# Mutating a nanobody against a DUF2480 family protein

The target is a DUF2480 family protein from Chlorobiales, or possibly one domain of it.

Target sequence: MDNKALMEFDIQDFLWNGILKESVFREKLEAHNWSQYDGRKVIVKGCGSTPIPTWAYMIVTGYLVQHADKVMYGEACAAVPIFRRAKDTIAADPAENTL

Starting nanobody: QVQLVESGGGLVQAGDSLRLSCAASGRISDLNAVAWFRQAPGKEREFVAAINLETNTKYYADSVRGRFTISKDNAKNTVNLRMNSLKSEDTAIYYCAATLKKGYRPPDEEENIDYWGQGTQVTVSS

A model of the two together, with the target as the first chain:
Amino acid sequence: MDNKALMEFDIQDFLWNGILKESVFREKLEAHNWSQYDGRKVIVKGCGSTPIPTWAYMIVTGYLVQHADKVMYGEACAAVPIFRRAKDTIAADPAENTL
Amino acid sequence: QVQLVESGGGLVQAGDSLRLSCAASGRISDLNAVAWFRQAPGKEREFVAAINLETNTKYYADSVRGRFTISKDNAKNTVNLRMNSLKSEDTAIYYCAATLKKGYRPPDEEENIDYWGQGTQVTVSS
């Protein structure tokens, strides 16, 4: 089932000069290639020198759940599950893939 | 057009740490991602870790997550793999690999790799 690599999304990579500036953050998120997360497991990280507010995590999660199969919060060794896509999608069961 | 050269392999004890480096040269501005794969004796080559050079997005195989860390050093044009808590199961030839900017091509799939290094041996003894 999970033979694909785990991906990390680090909110600290989306700062402007070390500052979370909402307008710049939203622009960067809108330009981000979210389709790369299709069918992936993703850990959302934000721990770093700049405090990341809860709303930033919520926005990122909103984008990710449209694409990823699993979204988690934290570090790879201690991740907290947030979202898991049901396995019985179109390609999950050969008997169900009739189109 | 792009050359990838691995360094840092060697013989270590279980529980030790080791750092691999991949130096890229040539038309490196065309690269999308750099990845590490490994091949143990008698096994198929498998994905280890990757980093997207533009976005810093990182990828880890389940077998190494929490123990290995991939990073890039833009000043040296290198991608590094720090391997902590090494196990005998980590013994393999480690290959640096790279994908070109050609739309979205996940770097954890071997068929998407455009360039390969020569490989460096990592041996973990008990």
């Amino acid at each position: 089932m999970d033979n694909k690599a785990l991906m990390e999304f680090d909110i600290q990579d989306f700062l402007w000069n070390g500052i979370l500036k909402e307008s710049v953050f939203r622009e960067k998120l809108e330009a981000h290639n979210w389709s790369q997360y299709d069918g992936r497991k993703v850990i959302v990280k934000g721990c770093g020198s700049t405090p990341i507010p809860t709303w930033a995590y919520m926005i990122v999660t909103g984008y990710l759940v449209q694409h990823a199969d699993k979204v988690m919060y934290g570090e790879a060794c201690a991740a907290v599950p947030i979202f898991r896509r049901a396995k019985d999608t179109i390609a999950a069961d050969p008997a169900e893939n009739t189109l | 057009q792009v050359q990838l050269v691995e360094s840092g392999g060697g013989l270590v004890q279980a529980g030790d740490s080791l750092r691999l480096s991949c130096a890229a040269s040539g038309r490196i501005s065309d690269l999308n991602a750099v990845a590490w794969f490994r091949q143990a004796p008698g096994k198929e080559r498998e994905f280890v870790a990757a980093i997207n050079l533009e976005t810093n997005t990182k990828y880890y195989a389940d077998s190494v997550r929490g123990r290995f860390t991939i990073s890039k050093d833009n000043a040296k044009n290198t991608v590094n793999l720090r391997m902590n808590s090494l196990k005998s199961e980590d013994t393999a030839i480690y290959y640096c690999a790279a994908t070109l900017k050609k739309g979205y091509r996940p770097p954890d799939e071997e068929e998407n790799i455009d360039y390969w290094g020569q490989g460096t041996q990592v041996t973990v003894s008990s």

The site centers on the target's strand from Leu6 to Phe9 and the loop before it. Around these lie helix residues Asp13, Phe14, Gln36 and Tyr37, along with His32, Arg40, Lys41 and Ala76. Numbering is sequential along each chain and follows no antibody scheme.

All structures and binding outcomes here are computed predictions, not laboratory measurements. Each variant carries one nanobody mutation and is compared with the parent sequence, the best design so far.

## K58L

Problem: Is the predicted effect of K58L, in CDR2, on affinity positive, negative, or null?

Solution: Negative. The nanobody's Lys58 forms a backbone-to-backbone hydrogen bond with the target's Glu8, whereas the variant has no reliable placement. Leucine offers the same backbone, so that contact does not explain the loss.

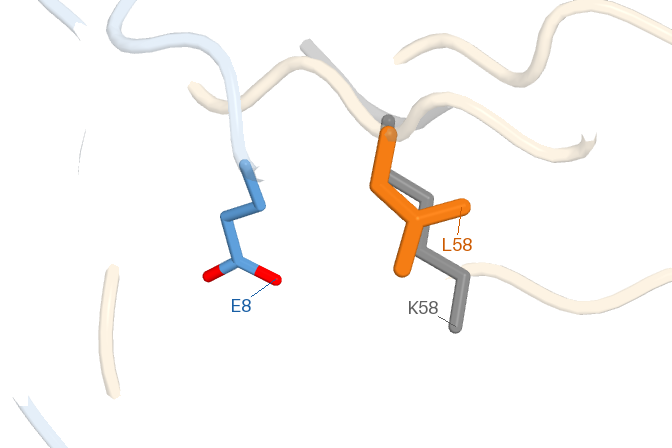
K58L beside Glu8, with the old side chain gray, the new one orange and target residues blue. Dashes in these pictures mark polar contacts in a single prediction; only those that persist from model to model count as bonds in the text.

## D108W

Problem: Might the D108W variant, altered in CDR3, be expected to bind more poorly?

Solution: Yes, much more poorly. Asp108 forms a salt bridge with the target's Arg40, rests against its Ala5 and hydrogen-bonds to the Ala5 backbone. Bulky, neutral tryptophan cannot supply the charge pairing, and no dependable complex emerges.

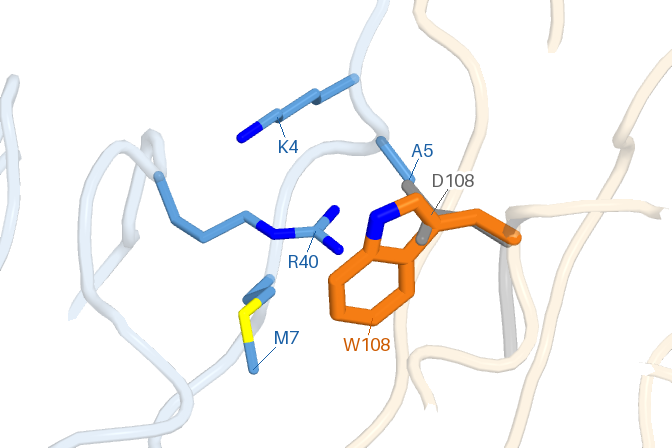
D108W overlaid on the parent's pose, near target Lys4, Ala5, Met7 and Arg40.

## N32D

Problem: How does N32D, in CDR1, look for binding?

Solution: Promising: predicted binding improves. Neither asparagine nor aspartate touches the target consistently, so the contacts leave the gain unexplained. N32D joins the parent sequence.

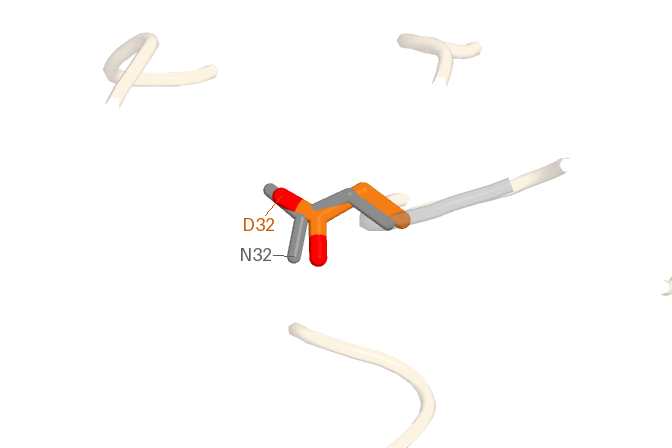
N32D, with no target residue close enough to draw.

## Y104W

Problem: Up, down, or flat: predicted binding after Y104W, in CDR3?

Solution: Up, and Y104W is carried forward. Tyr104 lies against the target's Gln36 and hydrogen-bonds to its backbone. Tryptophan keeps only the packing, while the nanobody's Tyr59 gains a hydrogen bond to Gln36. These shifts do not establish why the variant does better.

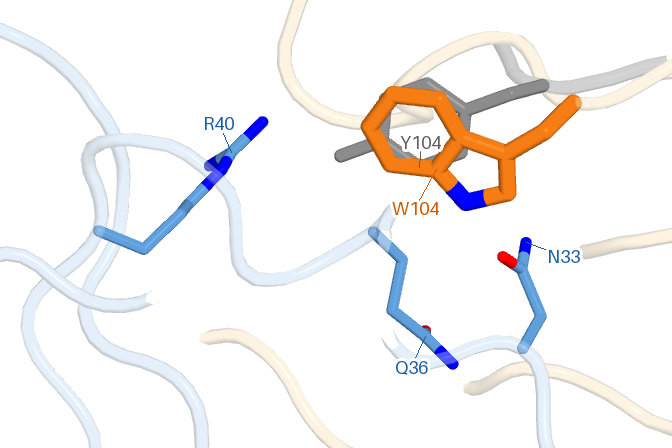
Y104W near target Asn33, Gln36 and Arg40.

## D108E

Problem: Tag the D108E variant's predicted binding: better, worse, or tie.

Solution: Worse, by a wide margin. Glutamate retains the salt bridge to the target's Arg40 and the packing against Ala5, but loses the hydrogen bond to the Ala5 backbone. Charge alone seems insufficient: the extra methylene probably puts the carboxylate out of position.

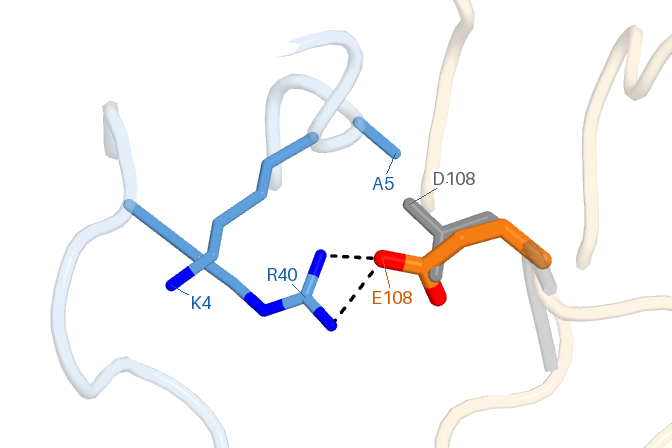
D108E near target Lys4, Ala5 and Arg40.

## Y59R

Problem: True or false: the Y59R variant, altered in CDR2, would outperform the parent sequence.

Solution: False, it is predicted to underperform badly. Tyr59 sits against the target's Met7 and hydrogen-bonds to Gln36, but with arginine the binding arrangement becomes uncertain. A flexible, charged chain is probably a poor substitute for a ring beside nonpolar methionine.

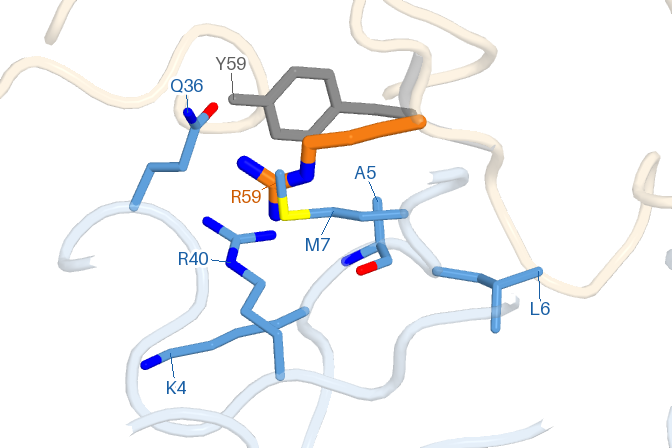
Y59R overlaid on the parent's pose, near target Ala5, Met7, Gln36 and Arg40.

## K58Q

Problem: Is the modelled effect of K58Q on affinity positive, negative, or null?

Solution: Strongly negative. Where lysine pairs its backbone with the target's Glu8, glutamine yields no trustworthy pose. Like leucine, it removes a positive charge near that glutamate. This may matter, although the parent shows no salt bridge there.

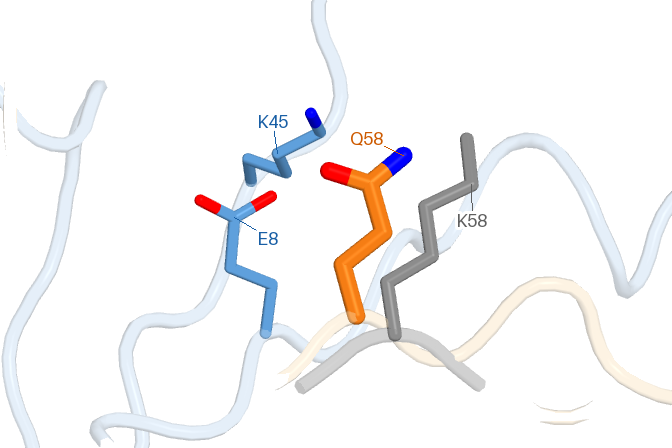
K58Q near target Glu8 and Lys45.

## W104D

Problem: Might the W104D variant be expected to bind more poorly?

Solution: No; binding should be similar. Aspartate gives up tryptophan's packing against the target's Gln36 and makes no lasting contact, and the nanobody's Tyr59 loses its hydrogen bond to Gln36. Neither interaction appears essential. The parent keeps Trp104.

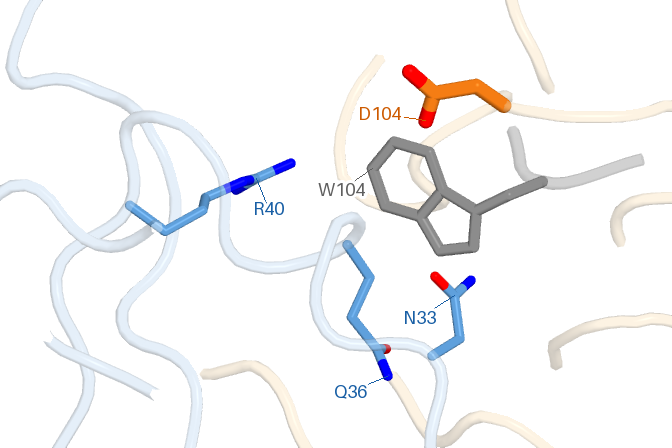
W104D near target Asn33, Gln36 and Arg40.

## W104L

Problem: How does W104L look for binding?

Solution: Unremarkable, with predicted binding about unchanged. Leucine takes over the packing against the target's Gln36, and the nanobody's Tyr59 again loses its hydrogen bond. Aromatic, aliphatic and acidic side chains all seem tolerated here, which leaves tyrosine's poorer showing unexplained. Trp104 stays.

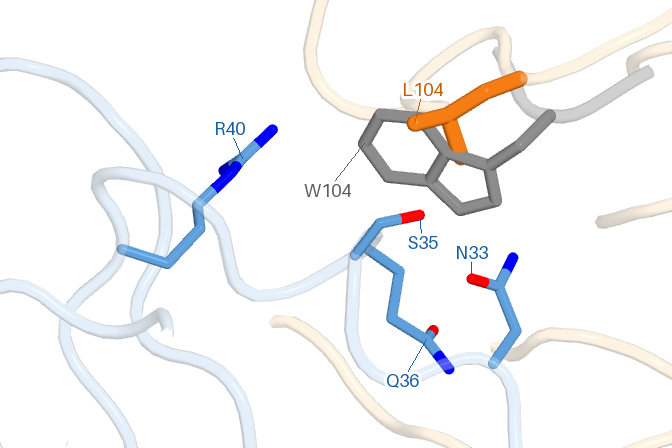
W104L near target Asn33, Ser35, Gln36 and Arg40.

## Y59F

Problem: Up, down, or flat: predicted binding after Y59F?

Solution: Up. Removing the hydroxyl ends the hydrogen bond to the target's Gln36, while the ring still lies against Met7. Together with the arginine result, this suggests that nonpolar packing is what counts here; the hydroxyl may cost more to strip of water than its bond returns. Y59F enters the parent sequence.

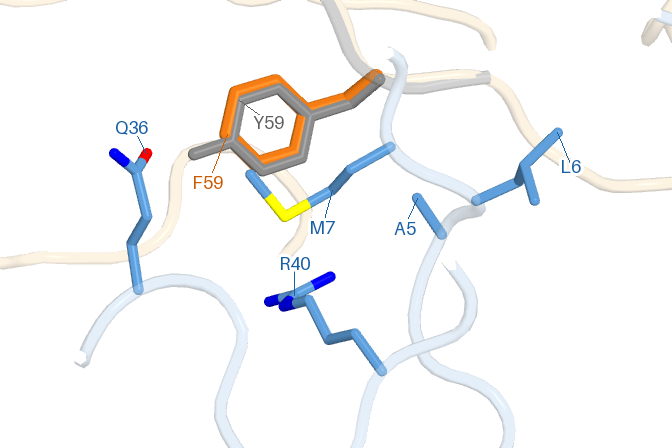
Y59F near target Ala5, Leu6, Met7, Gln36 and Arg40.

## D108Y

Problem: Tag the D108Y variant's predicted binding: better, worse, or tie.

Solution: Far worse, with no convincing placement on the target. Tyrosine can form hydrogen bonds, but its large, uncharged ring is unlikely to reproduce aspartate's hold on both the target's Arg40 and its Ala5 backbone.

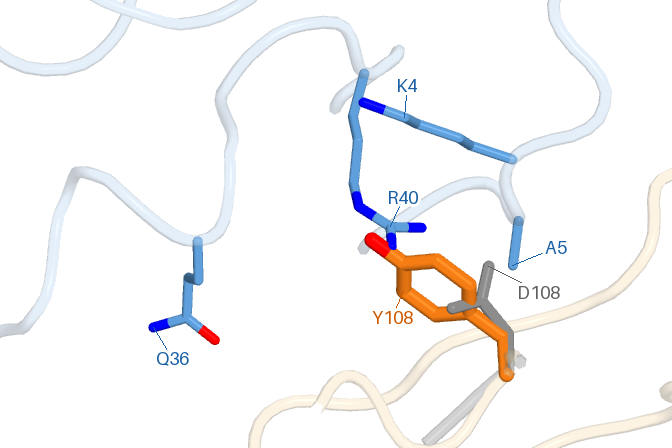
D108Y overlaid on the parent's pose, near target Lys4, Ala5, Gln36 and Arg40.

## D108V

Problem: True or false: the D108V variant would outperform the parent sequence.

Solution: False, it is expected to fall far behind, and its pose is unresolved. Valine is close to aspartate in size, but its side chain can neither pair with the target's Arg40 nor hydrogen-bond to Ala5. Compactness alone appears no more sufficient than charge alone.

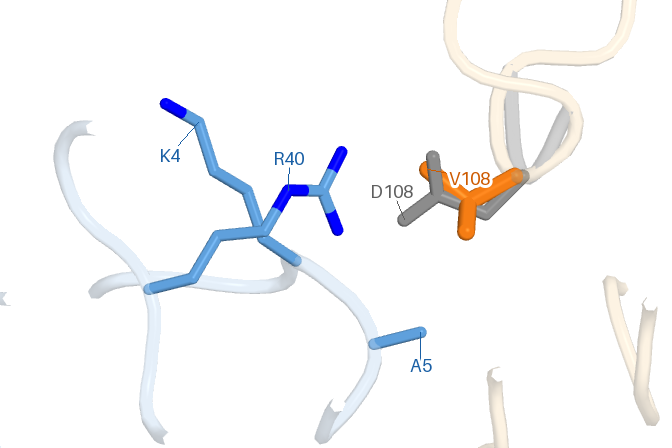
D108V overlaid on the parent's pose, near target Lys4, Ala5 and Arg40.

## T57D

Problem: Is the predicted effect of T57D, in CDR2, on affinity positive, negative, or null?

Solution: Sharply negative. Thr57 only grazes the target's Met7, Glu8, His32, Gln36 and Tyr37, and with aspartate the nanobody finds no settled position. A carboxylate may be costly to bury among these residues, especially near the like-charged Glu8.

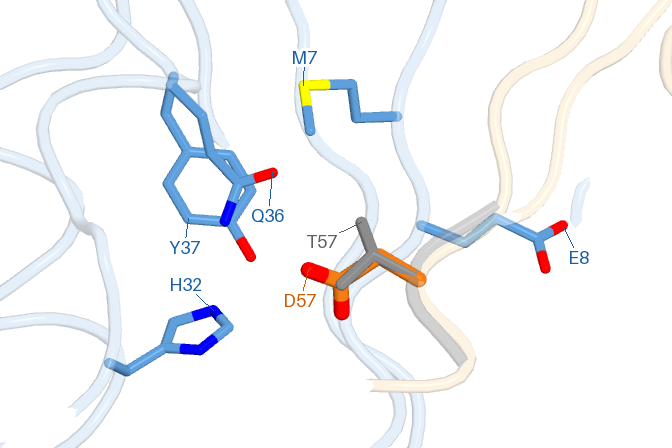
T57D overlaid on the parent's pose, near target Met7, Glu8, His32, Gln36 and Tyr37.

## T57I

Problem: Might the T57I variant be expected to bind more poorly?

Solution: No; it should bind better. In place of threonine's glancing contacts, isoleucine nestles against the target's Phe9, Phe14 and His32. It keeps threonine's branching but is longer and nonpolar, so it probably fills a hydrophobic recess that threonine leaves partly empty. T57I is carried forward.

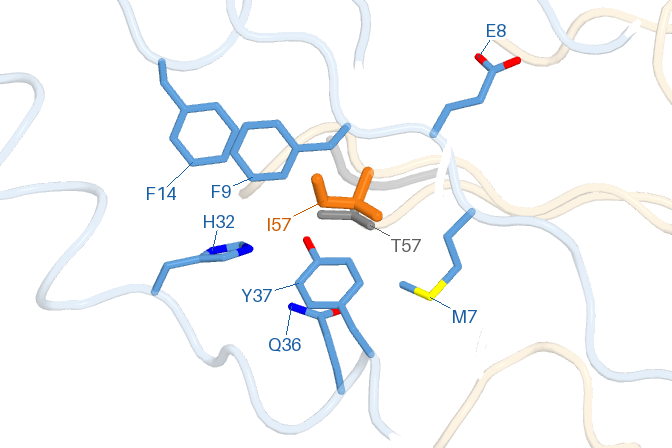
T57I among target residues including Phe9, Phe14 and His32.

## K58L beside Ile57

Problem: How does K58L look for binding in the current parent sequence?

Solution: Poor; predicted binding deteriorates. This time the leucine variant visibly preserves the backbone hydrogen bond with the target's Glu8. The loss therefore seems to come from the side chain, perhaps through weaker electrostatic attraction, though the contacts cannot confirm that.

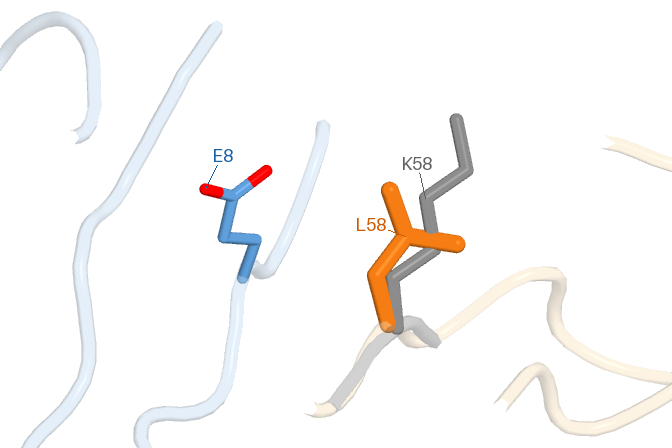
K58L beside target Glu8.

## I57Y

Problem: Up, down, or flat: predicted binding after I57Y?

Solution: Steeply down. Isoleucine fits against the target's Phe9, Phe14 and His32, whereas tyrosine gives no credible complex. Its long, rigid side chain probably exceeds the space available.

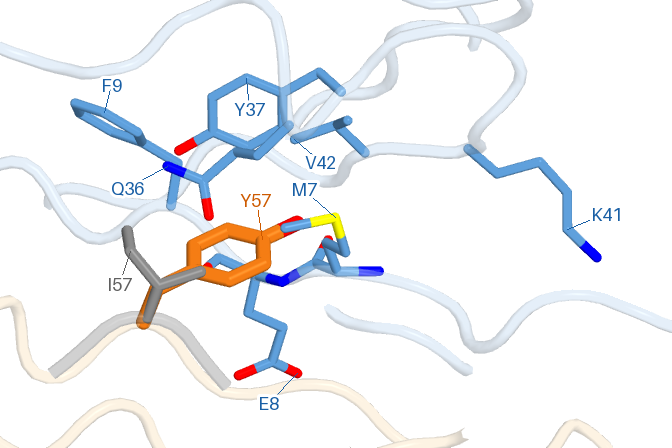
I57Y overlaid on the parent's pose, near target Met7, Phe9, Gln36 and Tyr37.

## The resulting design

The best design is N32D/T57I/Y59F/Y104W. It is predicted to bind far better than the starting nanobody, and its interface is modelled with confidence.

Final sequence: QVQLVESGGGLVQAGDSLRLSCAASGRISDLDAVAWFRQAPGKEREFVAAINLETNIKFYADSVRGRFTISKDNAKNTVNLRMNSLKSEDTAIYYCAATLKKGWRPPDEEENIDYWGQGTQVTVSS

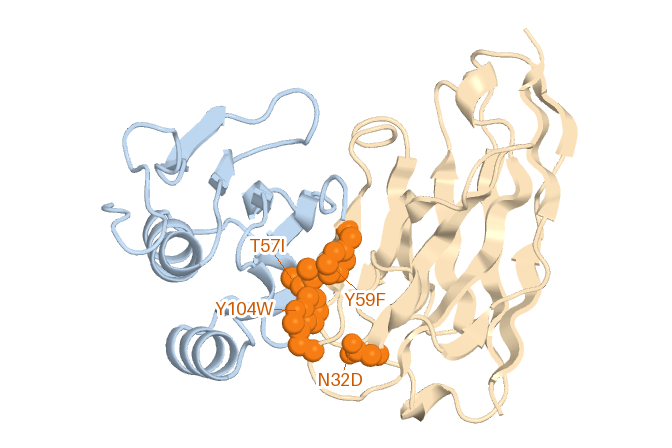
The final complex, with the target pale blue, the nanobody pale orange and the mutated side chains as orange spheres.

## What this target wants

The predictions favor a nanobody that runs along the target's strand, with its Lys58 and Tyr60 backbones bonded to Glu8 and Leu6. Position 57 prefers a medium, branched, nonpolar side chain against the target's Phe9, Phe14 and His32. Position 59 prefers phenylalanine over the target's Ala5 and Met7. Position 108 calls specifically for aspartate, which engages both the target's Arg40 and its Ala5 backbone.

Lysine at 58 and aspartate at 32 are also favored, for reasons the contacts do not reveal, while 104 accepts tryptophan, leucine or aspartate about equally. The nanobody's Asn56 and Asp62 make polar contacts with the target's Asp13 and Lys41, but their importance is untested.

The predictions argue against an acid or a large ring at 57, neutral replacements at 58, arginine at 59, and longer or uncharged side chains at 108.